# Fitting a nanobody to a helix and tail of a BTB domain protein

How can one binder satisfy oily side chains, a charged carboxylate and exposed backbone, all close together? That was the problem posed by this site on a BTB domain-containing protein from Neoptera, where a helical surface of leucines and charged residues ran into a C-terminal tail containing glycine and glutamine. All structures and binding effects described here were inferred by computation, and none was observed experimentally.

Target: MASPKDPQQFCVRWNSYQSNLQSAFPKLLTNEHFVDVTLACESRMVKCHKVVLSACSAYFEKLLVQNPCQHPIIFMKDMKYWEVQALVDFMYKGEVNVTQDELASLLKAAEALEVRGLCGQQV

Starting nanobody: QVQLVESGGGLVQAGASLRLSCAASGSTDGLIVFRAGWYRQAPGKQRELVAAISMLTGRTNYADSVKGRFTISRDRAKNMVYLQMNSLKPEDTAVYYCNFNYVLRGYIEESWGQGTQVTVSS

Predicted starting complex, target first:
Amino acid sequence: MASPKDPQQFCVRWNSYQSNLQSAFPKLLTNEHFVDVTLACESRMVKCHKVVLSACSAYFEKLLVQNPCQHPIIFMKDMKYWEVQALVDFMYKGEVNVTQDELASLLKAAEALEVRGLCGQQV
Amino acid sequence: QVQLVESGGGLVQAGASLRLSCAASGSTDGLIVFRAGWYRQAPGKQRELVAAISMLTGRTNYADSVKGRFTISRDRAKNMVYLQMNSLKPEDTAVYYCNFNYVLRGYIEESWGQGTQVTVSS
Repeated sequence: MASPKDPQQFCVRWNSYQSNLQSAFPKLLTNEHFVDVTLACESRMVKCHKVVLSACSAYFEKLLVQNPCQHPIIFMKDMKYWEVQALVDFMYKGEVNVTQDELASLLKAAEALEVRGLCGQQV
Repeated sequence: QVQLVESGGGLVQAGASLRLSCAASGSTDGLIVFRAGWYRQAPGKQRELVAAISMLTGRTNYADSVKGRFTISRDRAKNMVYLQMNSLKPEDTAVYYCNFNYVLRGYIEESWGQGTQVTVSS
């Protein structure tokens, strides 16, 4: 009498997993679903997600991990609103449209927030 | 991709100084370099950061092993970066690579130089 064999396993793969996930986060941002952090800048506010900020910014990762709070408000005193919005869009979409005149200012803001992809390799 | 050219390496005695230079070559139209750095790799070891500088703000970052001895600086207009290495030690012996992070034609890119040998004898 043959012993039962362990069931053969198959890899079930979602080939578009990364692109599907990448398209989902910008929708959550636009609809403000599950938002848990607010960036305040120039009397305006951007509501977004700690998990995205932390994944895309070493500055926010350190700040948010070390200071747990249900919905913190973070003042962005030395930054312009358009810079904050553009960097948030970059974090959610991996790209952002800016004019040539804006690019140097955006890159300085990205350096201040340690935005991955814009501030160089940190080893 | 932008090509980088290092210079200034060589063989020196312990306690001496060297100055490394790195420049972008070729057409630089539309190029914005926002970060530059020097890395080094000794035989059998991983490449490690030595010093980095923001090309936009001038803010610097140094490895602990070189603080107070090495100084990174930039010429933003010429897209050049320099490493002044003072009080050299045999432990500083390595191939030194420059690295630029930049935007060109809407893409974020990274370039490395081919490396320059620094050898510090006892």

Numbering ran sequentially along each chain, without an antibody scheme. A script chose the replacements, all in the binder, and each variant was built on and compared with the incumbent, the best design so far.

## 1. Polar side chains in CDR3

I108->Q + E110->H was predicted to impair binding severely. Binder I108 had rested against target F90 and L118, while E110 had no consistent partner. The variant could not be placed reliably on the target. Putting an amide against a hydrophobic patch was a plausible cost, though the histidine might have contributed. The starting design remained the incumbent.

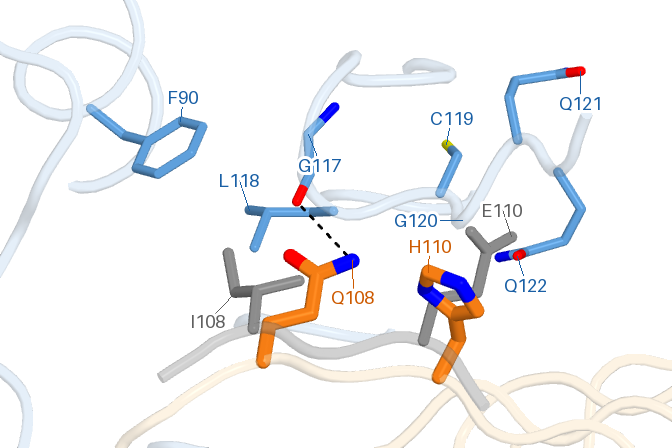
I108->Q + E110->H near target F90, L118 and Q121, with old side chains gray, new ones orange and target residues blue. Dashes in these pictures mark polar contacts in a single prediction; the discussion ignores those that don't recur across predictions.

## 2. Aliphatic exchanges in CDR3

With V103->I + I108->L, predicted binding was weaker, and the pair was dropped. Binder V103 had met target L103 and L107, and I108 had met F90 and L118. Both replacements preserved hydrophobicity, yet no dependable complex emerged. Shape might have mattered, since one added a carbon and the other moved a branch.

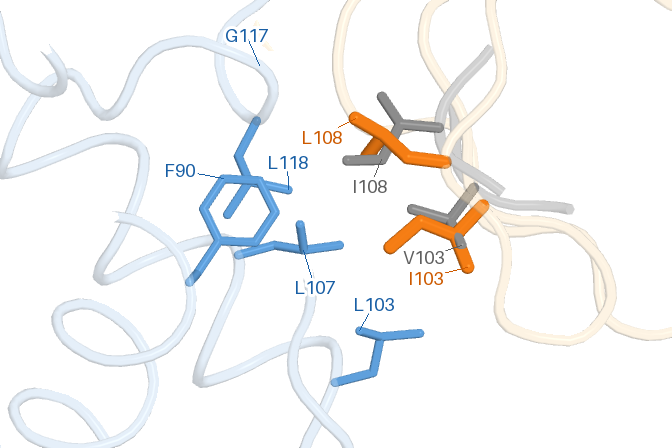
V103->I + I108->L beside target F90, L103, L107 and L118.

## 3. The CDR2 hydroxyls

S54->P + T57->K scored far below the incumbent in silico and was discarded. Both original residues had hydrogen-bonded to target E111. Lysine could in principle pair with that glutamate, but the variant's position was unresolved. Its longer reach, or proline's constraint on the backbone, might have disrupted the loop.

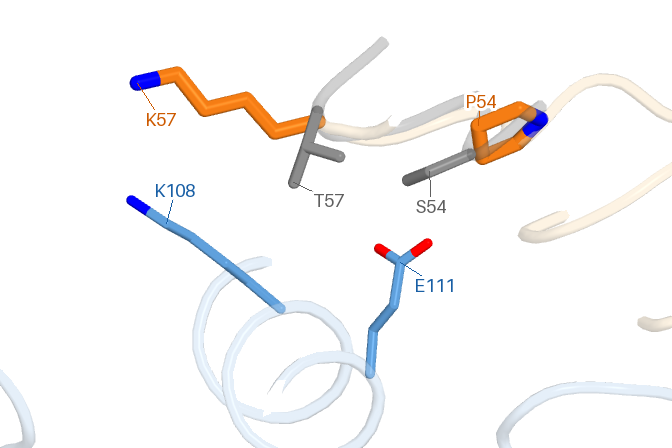
S54->P + T57->K with target K108 and E111.

## 4. Charged residues in CDR2 and CDR3

Predicted affinity decreased with R59->N + E110->Y, so the incumbent stayed. Binder R59 had only grazed target E111, and E110 had held no lasting contact. With so little to lose and no trustworthy arrangement for the variant, the contacts did not explain the decline.

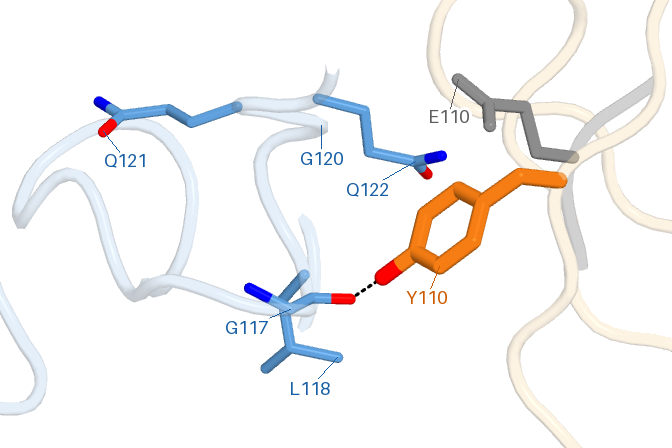
E110->Y near target G117, L118, G120, Q121 and Q122.

## 5. Larger rings in CDR1 and CDR2

F34->W + L56->Y underperformed badly in silico and was not kept. Binder F34 had nestled against target L107, L118 and C119, while L56 lay along L107 and K108. No credible binding mode was found, perhaps because one or both larger side chains crowded the helix.

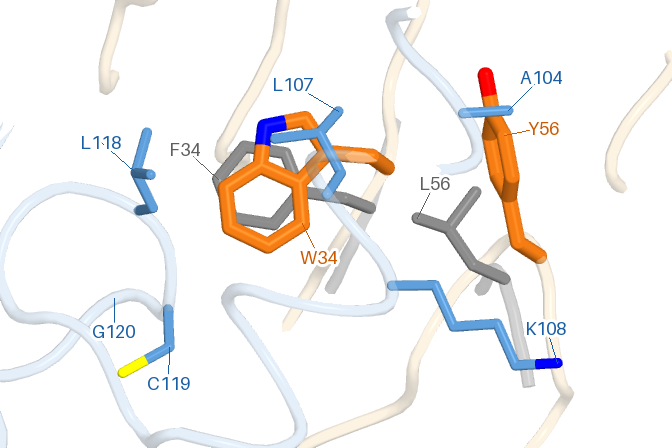
F34->W + L56->Y around target L107, K108, L118 and C119.

## 6. Leucines in CDR3

For N101->L + I108->L, predicted binding was much weaker, and the incumbent stood. Binder N101 had sat against target G120, and I108 against F90 and L118. Placement was again uncertain. Glycine offered leucine no side chain to meet, and the recurrence of I108->L raised suspicion of it without isolating its effect.

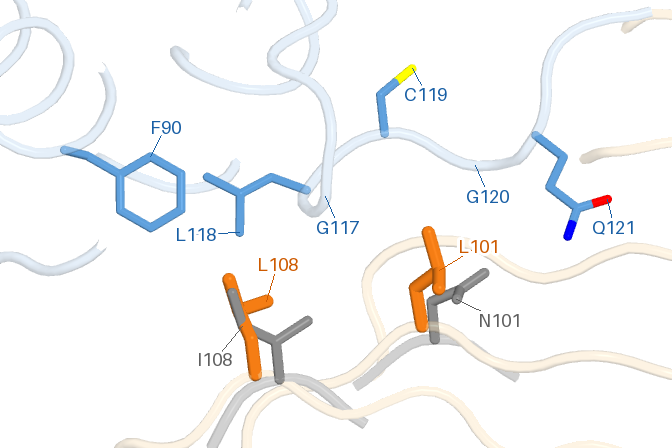
I108->L + N101->L near target F90, L118 and G120.

## 7. Polar exchanges in CDR2 and CDR3

S54->Q + N101->T was predicted to impair binding greatly and was set aside. The serine had hydrogen-bonded to target E111, and the asparagine had touched G120. Neither new residue could be assigned reliable contacts. Polarity alone seemed insufficient, possibly because glutamine was too long or threonine branched too near the backbone.

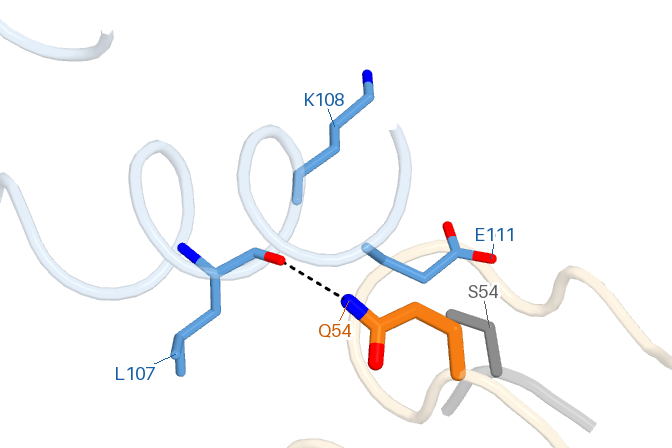
S54->Q with target L107, K108 and E111.

## 8. Proline in CDR1

R35->P scored below the incumbent in silico and was rejected. The arginine had only brushed target C119, G120 and Q121, yet without it the complex was poorly defined. Proline removed both side-chain and backbone hydrogen-bond donors, and might also have displaced neighboring binder F34.

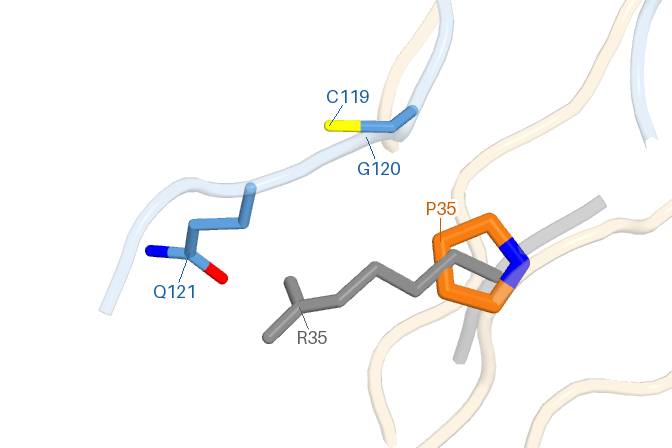
R35->P beside target C119, G120 and Q121.

## 9. Proline in CDR3

Predicted affinity decreased sharply with N101->P, leaving the starting design in place. Asparagine's contact with target G120 gave way to an uncertain orientation of the whole binder. This lone replacement showed that the position was sensitive, perhaps needing the small amide or an unconstrained backbone.

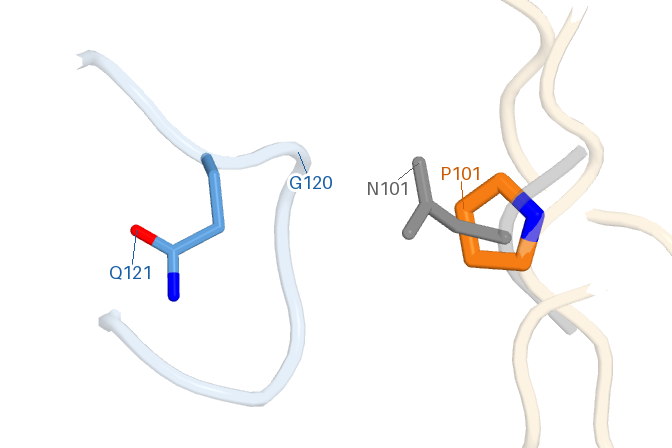
N101->P next to target G120 and Q121.

## 10. An isomer in CDR1

I32->L left predicted binding essentially unchanged and was not adopted. The isoleucine had touched target L103, whereas leucine also reached A104 and L107. The position accommodated another hydrophobic shape, but wider contact brought no evident gain.

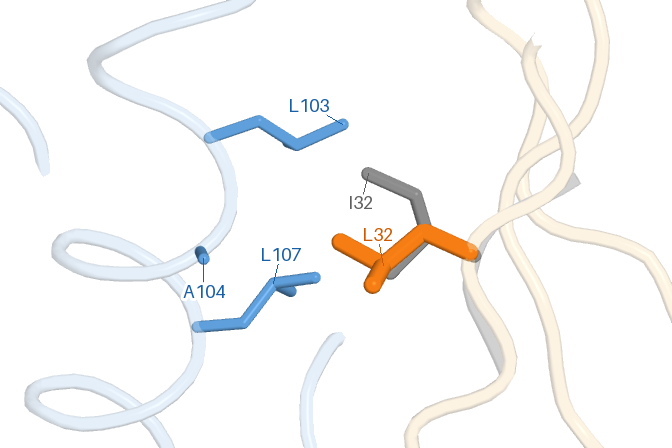
I32->L against target L103, A104 and L107.

## 11. An amide in CDR2 and a methyl group in CDR3

R59->N + V103->I was predicted to improve binding and became the incumbent. Binder N59 hydrogen-bonded to target E111, which arginine had scarcely reached, and I103 kept valine's partners, L103 and L107. Framework L49 gained target V123, while the contacts of binder F34 with C119 and N101 with G120 faded.

The shorter donor might have suited the glutamate, and the extra carbon the leucines, but neither was tested alone. Both had appeared in losing pairs, which cast suspicion on their earlier companions, I108->L and E110->Y.

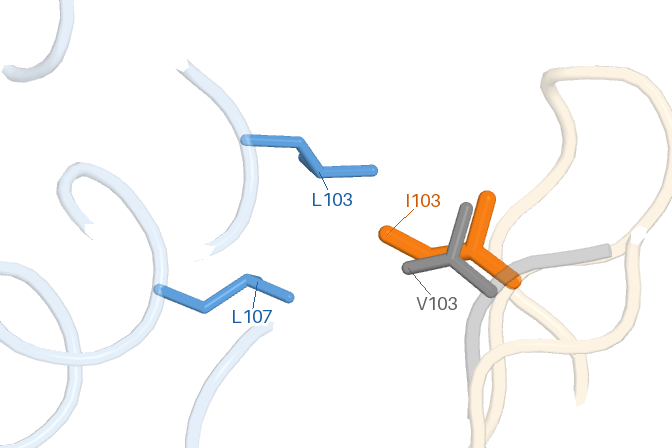
V103->I against target L103 and L107.

## 12. An aromatic ring in CDR3

N101->F underperformed the new incumbent in silico and was dropped. Phenylalanine pressed against target G120, which asparagine by now only skimmed, but binder R35 lost a hydrogen bond to the backbone of Q121. The ring might have disturbed the tail. As with leucine, threonine and proline, no advantage over asparagine appeared.

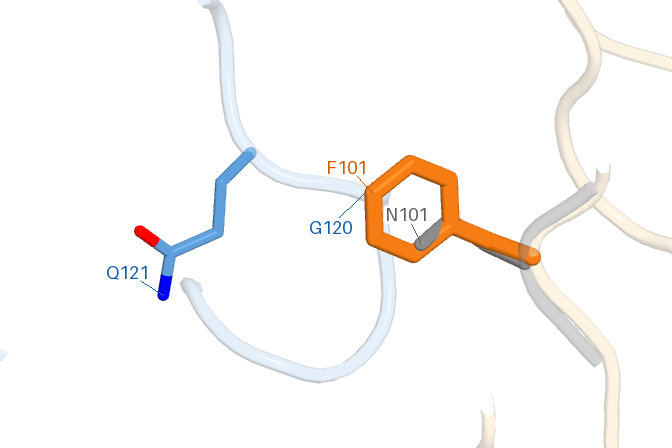
N101->F beside target G120 and Q121.

## 13. Side-chain size in CDR1 and CDR2

With I32->Y + S54->A, predicted binding was stronger, and both were carried forward. Binder Y32 spanned target L103 and L107, while A54 gave up serine's hydrogen bond and barely reached E111. Binder L56 gained target A104, and framework Y39 gained Q121.

A broad ring might have covered the leucines better, while binder T57 and N59 remained available to the carboxylate. The pairing left the credit undivided.

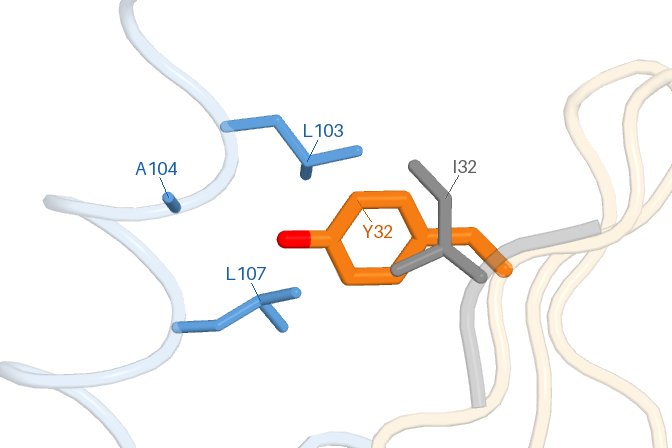
I32->Y over target L103, A104 and L107.

## 14. Two asparagines in CDR2

N59->K + N61->H was predicted to impair binding markedly, so both asparagines stayed. K59 made only a glancing contact with target E111 in place of a hydrogen bond. Binder N61 had lain against target V123 and hydrogen-bonded to its backbone and to Q122, whereas histidine held nothing consistently. Binder L49 also lost Q121 and Q122, and L56 lost K108.

Lysine, like arginine before it, hardly engaged the glutamate, suggesting that geometry mattered more than opposite charge.

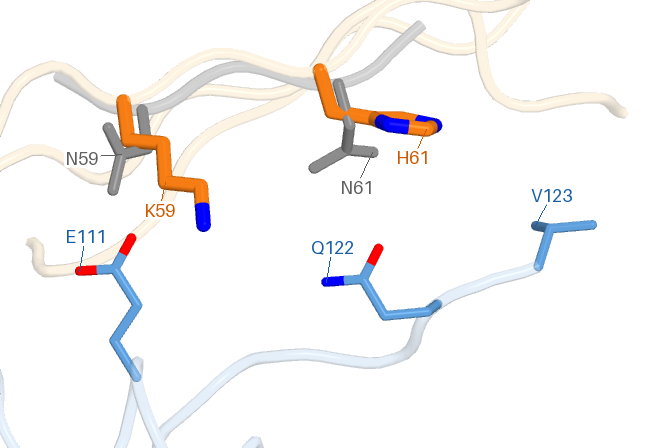
N59->K + N61->H with target E111, Q122 and V123.

## 15. A charge in CDR3

Predicted affinity increased with L104->R, which joined the incumbent. Neither leucine nor arginine made lasting contact with the target, and binder N61 even lost its hydrogen bond to target Q122. The contacts did not account for the gain, though an effect on loop conformation was conceivable.

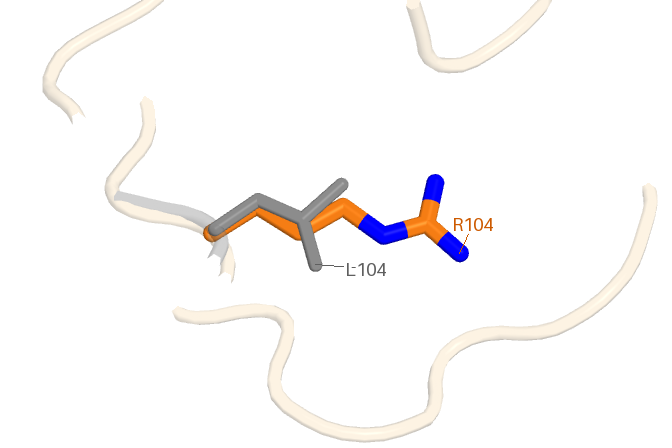
L104->R, with no target residue close enough to be drawn.

## 16. Positions 32 and 54 together

Y32->L + A54->S scored far below the incumbent in silico and was discarded. Leucine still met target L103 and L107, and serine turned what had become a close contact with E111 into a hydrogen bond. Binder L56, however, lost target A104. Together with variants 10 and 13, this supported tyrosine and alanine as a pair, without separating their roles.

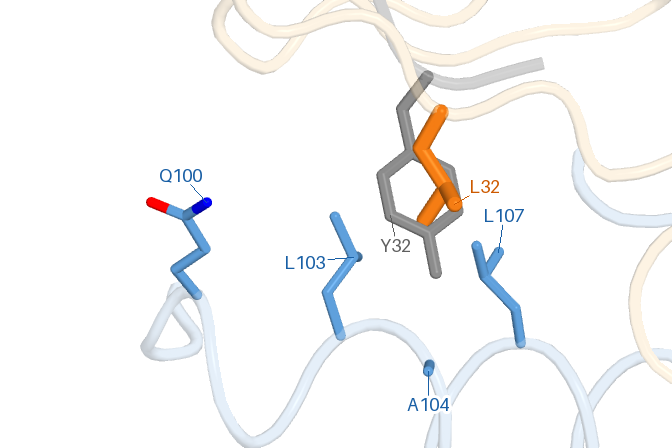
Y32->L near target Q100, L103, A104 and L107.

## What the predictions favored

The best design was variant 15, carrying I32->Y + S54->A + R59->N + V103->I + L104->R. It far outperformed the starting nanobody in silico, although confidence in its modelled interface was only moderate.

Final nanobody: QVQLVESGGGLVQAGASLRLSCAASGSTDGLYVFRAGWYRQAPGKQRELVAAIAMLTGNTNYADSVKGRFTISRDRAKNMVYLQMNSLKPEDTAVYYCNFNYIRRGYIEESWGQGTQVTVSS

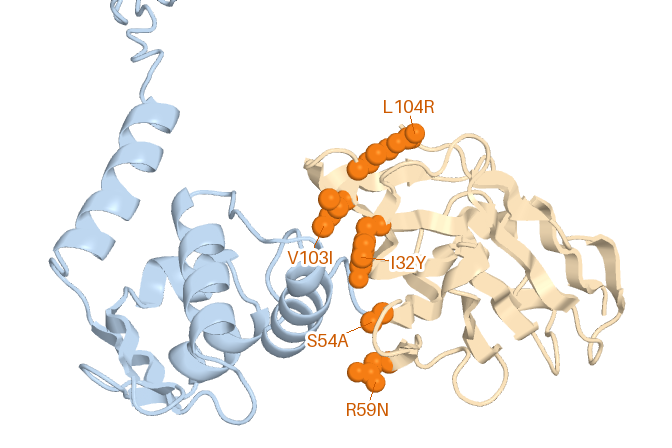
The final complex, with the target pale blue, the binder pale orange and side chains differing from the start as orange spheres.

Along the target helix, the predictions favored hydrophobic cover for L103, A104 and L107, shared among binder Y32, F34, L56 and I103. F34 also reached target L118 and C119, while I108 covered F90, G117 and L118. At target E111, they favored compact neutral donors, binder T57 and N59, alongside a small A54.

The tail was held largely through hydrogen bonds: binder R35 and N61 to the backbone of target Q121 and V123, respectively, and framework Y39 to Q121. Framework L49 added a nonpolar surface along Q121 through V123. Binder position 101 did best as asparagine, and 104 as arginine for reasons unexplained.

The predictions argued directly against proline at binder position 35 or 101 and phenylalanine at 101. Less conclusively, because the replacements came in pairs, they discouraged larger rings at 34 and 56, anything bulkier than serine at 54, lysine at 57 or 59, and replacing N61, I108 or E110.